# A minibinder on the helix–loop–helix surface of RsbRD

The surface covered by this binder consisted of two helical stretches and the short loop between them, where nonpolar side chains lay among charged ones. It belonged to the RsbT co-antagonist protein RsbRD N-terminal domain-containing protein from Acidobacteriota.

Target sequence: MLSDRLVRMIEHHADELTRALVEDLQSNPRTAAYHKFSRDAIHLRTYNVYKDLGLWLNSKAEEDIEARYTELGKQRQNEGVPLSEVVYALTLTKYHLRDYIRVAGLVDSAIDLYQALDLQRLLGQFFDKAVYYTVRAYERAARLQTTASATQ

Starting sequence of the 70-residue minibinder: MLFSEEIERRFREILEENKPYLRALSPKRQRIFAYRYAFFVLLDFDDPSPEEIAEFLDGAFDVYDRIINR

Computed backbone of the complex, before any changes:
Amino acid sequence: MLSDRLVRMIEHHADELTRALVEDLQSNPRTAAYHKFSRDAIHLRTYNVYKDLGLWLNSKAEEDIEARYTELGKQRQNEGVPLSEVVYALTLTKYHLRDYIRVAGLVDSAIDLYQALDLQRLLGQFFDKAVYYTVRAYERAARLQTTASATQ
Amino acid sequence: MLFSEEIERRFREILEENKPYLRALSPKRQRIFAYRYAFFVLLDFDDPSPEEIAEFLDGAFDVYDRIINR
């Protein structure tokens, strides 16, 4: 059972979470390719994961996750972002969220504990799928580039 | 077992360092502290089962009572 309080609190603070993620992406040596993007561009790309968290966890089907992250993978690949760095950026997106949840302090009972840990499980499943479809998009793009080069 | 010897040792240290404060809490607030500790630690484990969570809580409450309520 998903914690509505915790999900709503995350969505209410989505701008704060996004700003922390943007700062990390623009200073982190494992996301060097992101240093060339403006803060507004990164903010625009990442904000809706936090802002619409309940929608992604409760309402979106796997096909919606597939479509979103296939397109994300195509875009980052076209922008020259190394695969390792886009995967790390997704990992940081998850870590900033987990760190916020850990300190938010909405666990006052056994029921709260089970619900918060279930939220963590669902978040893990979501980001695992996001990584999978992003990586698959990179692999498909690489094959198309190799095929195009071979026909020249 | 998720409530390992290392986790127990660190929990004992936390309890000893905060004993006067924790003893001043109502029984309800002492339980809240223990639940929040469990959440803080269990968040790093991959999908703990209800049984694993219950065993963790039993261990944590036992240690808590021995240090704080004795």

All structures and binding effects described here were computed, and they would need to be confirmed by experiment.

One target helix supplied R98, I101 and R102, the loop ran from G105 to S109, and the next helix presented A110, L113, Y114, A116, L117, Q120 and R121. The binder met this surface mainly with helix 2, supported by helix 3 and the connecting loop. Each candidate carried swaps in the binder and was compared with the working design, the best sequence up to that point.

## The contact face of binder helix 2

The sequence containing F40N was predicted to bind the target more tightly than the starting design. F40 had rested against target R102 and hydrogen-bonded to it through the binder backbone. Asparagine preserved both interactions and added a side-chain hydrogen bond, suggesting that a polar amide suited this arginine better than a phenyl ring did. F40N entered the working design.

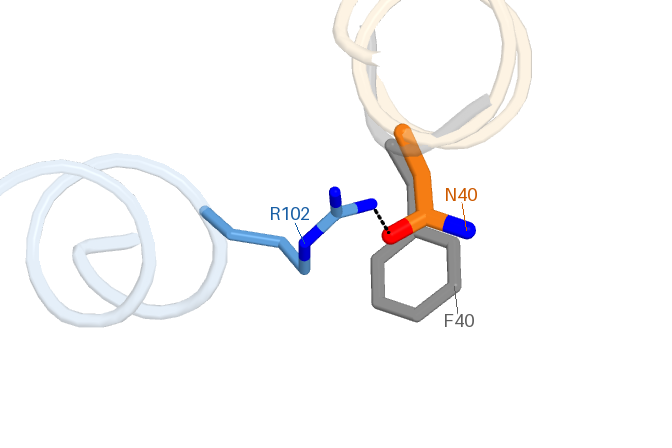
F40N beside target R102, with the old side chain in gray, the new one in orange and target residues in blue. Throughout, dashed lines are the polar contacts of just the one model drawn; a bond that most other predictions lack is treated as absent in the text.

Predicted binding strength for the L42I variant seemed far lower than for the working design. Both side chains touched target L117, so the contacts did not explain the loss. Isoleucine branches closer to the backbone, which may have disturbed the local fit or the helix itself. L42 stayed.

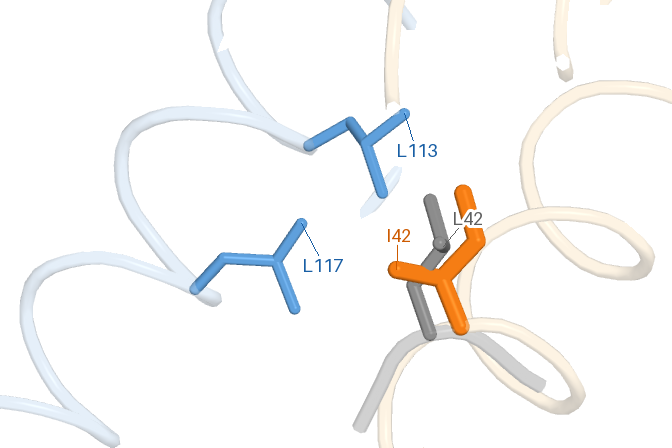
L42I with target L113 and L117.

In the presence of R36K/F39L, modelled binding appeared greatly diminished. Binder R36 had formed a salt bridge with target D108 and hydrogen bonds to the backbone of G105 and V107. Lysine kept the charge but only grazed target R102, V103 and G105. Leucine at 39 retained the ring's contacts with target V107, L113, A116 and L117 but no longer reached I101, while binder Y35 gained a contact with V107. Either swap could have caused the decline, and both were discarded.

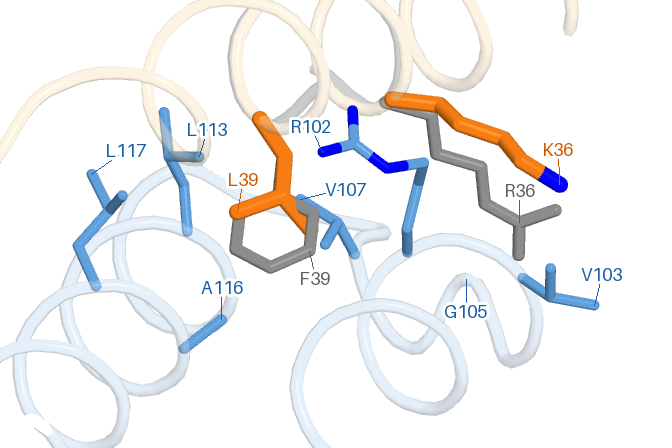
R36K/F39L with target residues including R102, G105, V107, L113 and L117.

In silico, the affinity of the I32L/L42V variant declined sharply relative to the working design. I32 had leaned against target D108 and L42 against target L117, but the candidate yielded no reliable bound structure in which to examine their replacements. Valine shares isoleucine's early branching, so the result echoed L42I, although I32L might also have contributed. Neither swap was kept.

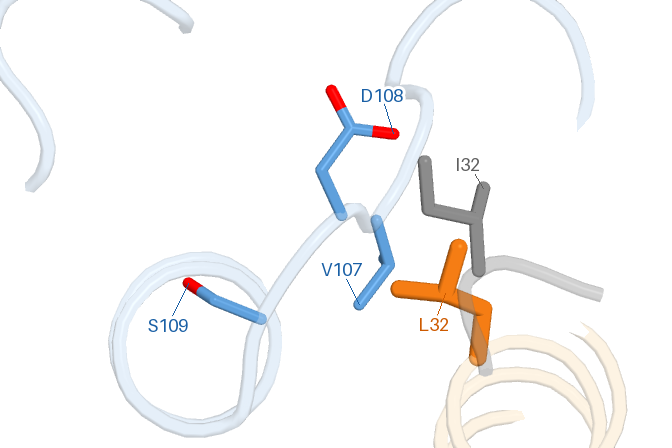
I32L near target V107, D108 and S109.

The R36T/D47Q variant was judged likely to bind much less avidly than the working design. It removed the charges behind the salt bridges from binder R36 to target D108 and from binder D47 to target R121. Poorer charge pairing was a plausible cause, but the binder could not be placed with confidence and the swaps could not be separated. The pair was dropped.

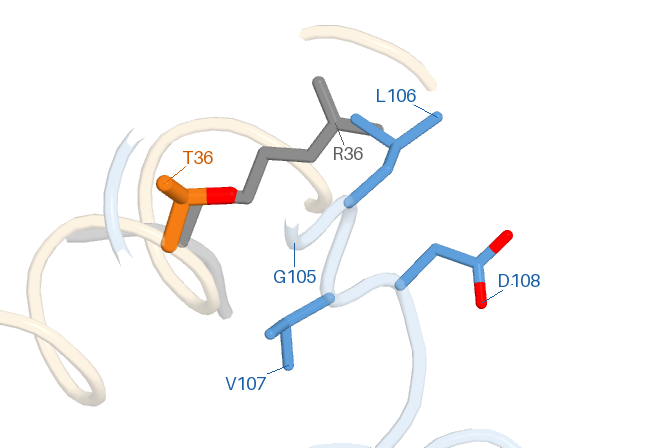
R36T beside the target loop from G105 to D108.

The sequence containing L42N was predicted to bind far more loosely. Asparagine still touched target L117, but it set a polar group against a hydrocarbon side chain. Binder N40 lost its backbone hydrogen bond to target R102, and binder L43 lost contact with the same arginine. Meanwhile, binder Y35 and A38 met target D108 and L113, respectively, as though the helix had shifted. Position 42 apparently needed both the shape and the nonpolar character of leucine, which was retained.

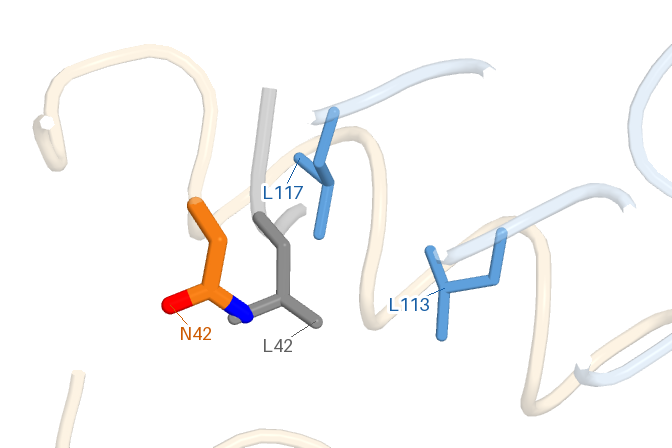
L42N with target L113 and L117.

## Around the turn from helix 2 to helix 3

Computed binding strength for the L43Y variant seemed higher than for the working design. Leucine had touched target R98, R102 and Q120. Tyrosine also reached I101, hydrogen-bonded to the backbone of R98, and used its own backbone to bond with Q120. Nearby, binder F39 exchanged its contact with target I101 for one with R102, and binder R36 no longer lay against target G105. The larger side chain probably filled this site more completely, and L43Y joined F40N in the working design.

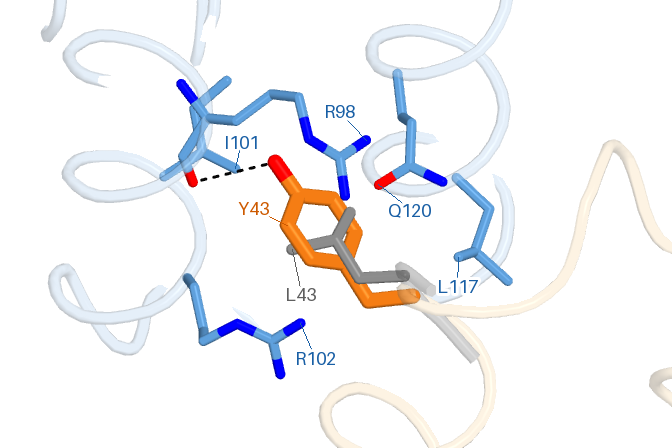
L43Y among target R98, I101, R102, L117 and Q120.

With A54L present, predicted binding appeared severely diminished. This helix 3 alanine had only brushed target Y114, and the leucine variant gave no dependable binding geometry. There may have been too little room for a larger side chain, either against the target or within the binder. A54 remained.

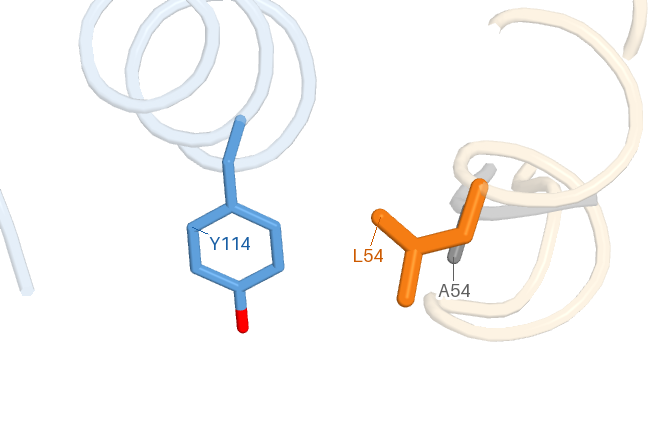
A54L near target Y114.

In silico, the affinity of the P50D variant was on par with the working design. At the start of helix 3, a hydrogen bond from the binder backbone to target Y114 gave way to simple contact between aspartate and that tyrosine. Both proline and aspartate are common in the first turn of a helix, which may explain the tolerance. The swap was not adopted.

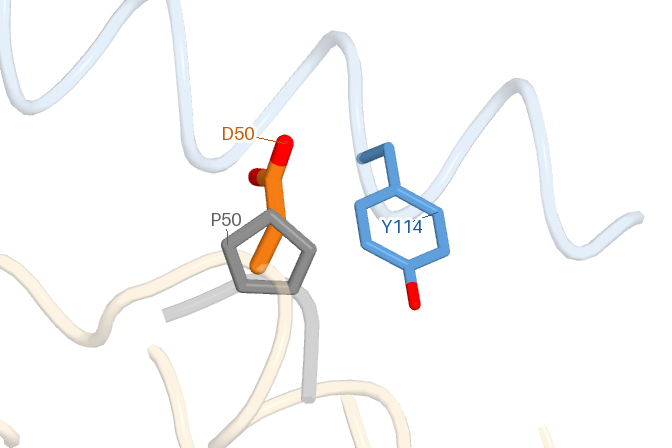
P50D beside target Y114.

## Target R102 and positions away from the interface

The A34L/N40Q variant was expected to bind more avidly than the working design. Binder position 34 made no persistent target contact as either alanine or leucine. At position 40, glutamine kept asparagine's hydrogen bonds to target R102 and added one to that residue's backbone, presumably through its longer reach. This offered an explanation, but an effect of A34L on the binder's fold could not be excluded. Both swaps were carried forward.

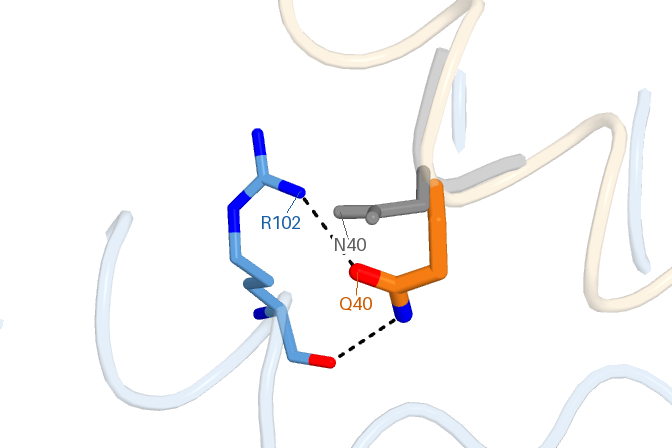
N40Q beside target R102.

The sequence containing M1S was predicted to bind with essentially unchanged tightness. Neither methionine nor serine at the binder's N-terminus engaged the target steadily, consistent with the neutral result. The working design kept M1.

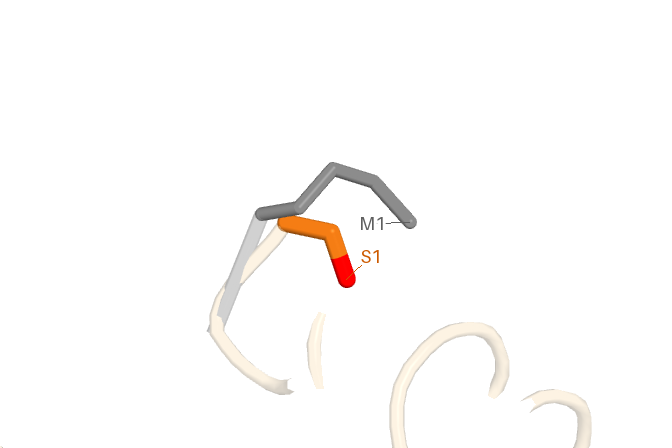
M1S, with no target residue close enough to be drawn.

## The target surface around Q120 and L117

Modelled binding strength for the Y43L/I53V variant seemed lower than for the working design. Leucine at 43 lost the tyrosine's hydrogen bonds and its contacts with target R98 and I101. In helix 3, the shorter valine held on to target Y114 and L117 but lost L113. Binder R36 gained a hydrogen bond to the backbone of target G105, and binder Q40 settled against target R102, evidently without compensating. Both swaps were set aside.

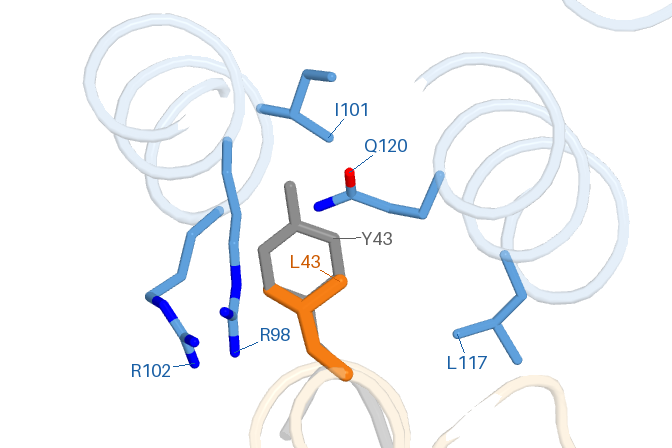
Y43L with target R98, I101, R102, L117 and Q120.

In the presence of Y43L alone, computed binding also appeared diminished. Leucine touched target R98, R102 and Q120 but lacked the I101 contact and the hydrogen bonds, while binder Q40 again rested against R102. This swap was therefore sufficient for a predicted loss, leaving the effect of I53V uncertain. Y43 stayed.

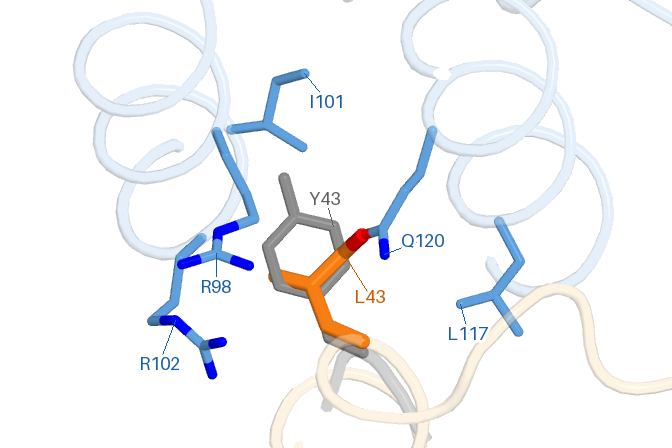
Y43L as a single swap, surrounded by target R98, I101, R102, L117 and Q120.

In silico, the Y43F variant's affinity roughly matched that of the working design. Phenylalanine gave up the hydrogen bonds to target R98 but preserved the packing against R98, I101, R102 and Q120, along with the bond from the binder backbone to Q120. Taken with the leucine results, this suggested that the aromatic ring mattered more than the hydroxyl. The working design retained tyrosine.

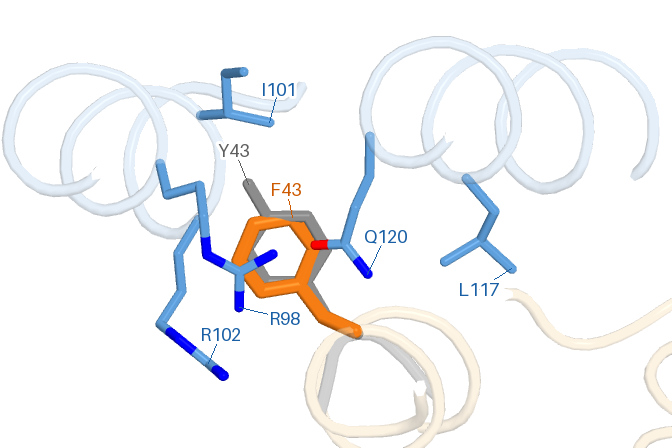
Y43F among target R98, I101, R102, L117 and Q120.

## The target loop and the helix that follows it

The R36N variant was predicted to bind less avidly than the working design. Like arginine, asparagine touched target V107 and hydrogen-bonded to its backbone, but it could not form the salt bridge with D108. That charge pair probably contributed to binding, an inference consistent with the lysine and threonine candidates, although each of those carried a second swap. R36 was kept.

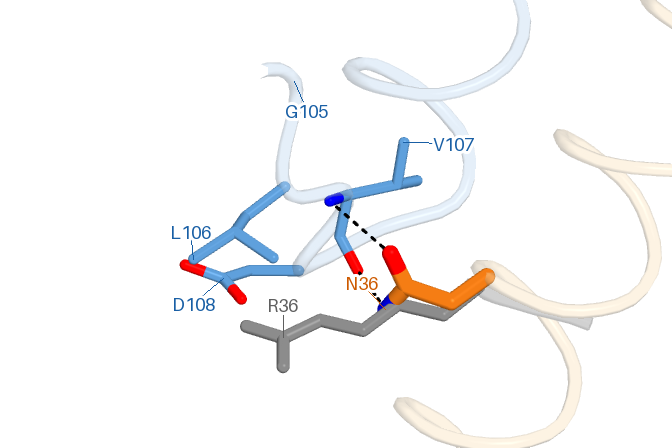
R36N beside target G105, L106, V107 and D108.

The sequence containing D47E/I53F bound far more loosely in the prediction. Glutamate in the binder loop touched target R121 just as aspartate had. Phenylalanine at 53 maintained contact with target L113 and L117 but lost Y114. The bulky ring may have fitted poorly, though neither swap was tested alone, and neither was carried forward.

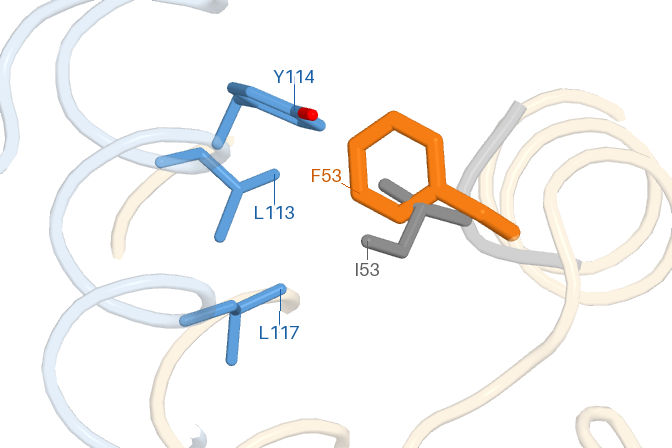
I53F with target L113, Y114 and L117.

Predicted binding strength for the Y35R variant seemed far lower than for the working design. Binder Y35 had covered target S109 and A110, small residues that a flat ring could approach closely. A flexible, charged arginine may have suited that patch poorly, but no trustworthy bound structure emerged to show this. Y35 remained.

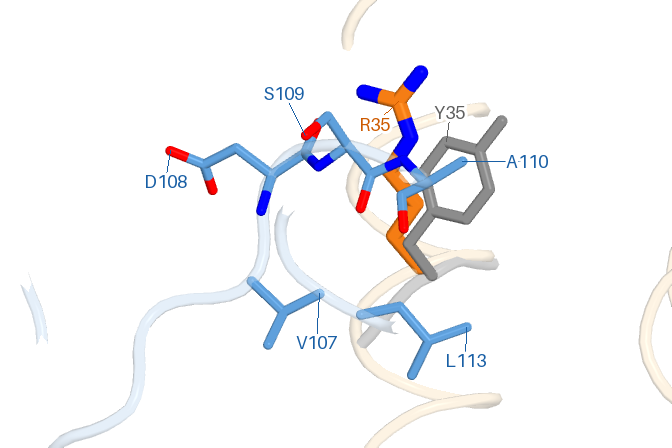
The Y35R variant laid onto the earlier design's pose, near target V107, D108, S109, A110 and L113.

## What the target surface favored

The best design overall was the A34L/N40Q candidate, which differed from the start by A34L/F40Q/L43Y. It was predicted to bind far better than the starting design, and its interface was modelled with confidence.

Final sequence: MLFSEEIERRFREILEENKPYLRALSPKRQRIFLYRYAFQVLYDFDDPSPEEIAEFLDGAFDVYDRIINR

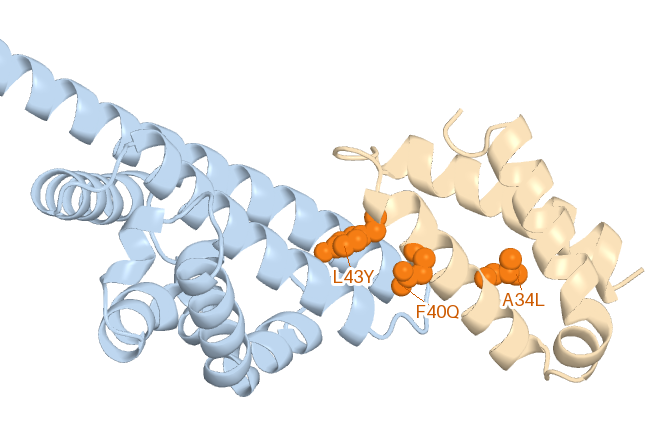
The whole final complex, with the target in pale blue, the binder in pale orange and side chains that differ from the start as orange spheres.

The predictions favored a nonpolar center with polar partners around it. Binder F39, L42, I53 and L57 together covered the patch formed by target I101, V107, L113, A116 and L117. The evidence was clearest for leucine at 42, since F39 and I53 were changed only in pairs and L57 was never varied. Beside this center, binder position 43 favored an aromatic ring, tyrosine or phenylalanine, reaching target R98, I101, R102 and Q120.

At the edges, the predictions favored an amide at binder position 40 to hydrogen-bond with target R102, arginine at 36 to pair with target D108, and tyrosine at 35 over target S109 and A110. The untested salt bridge from binder D44 to R102 was also present in the final model. Binder positions 1 and 50 tolerated the swaps tried. The changes to avoid, according to these predictions, were β-branched or polar side chains at 42, a return to leucine at 43, loss of arginine at 36, arginine at 35, and added bulk at 54.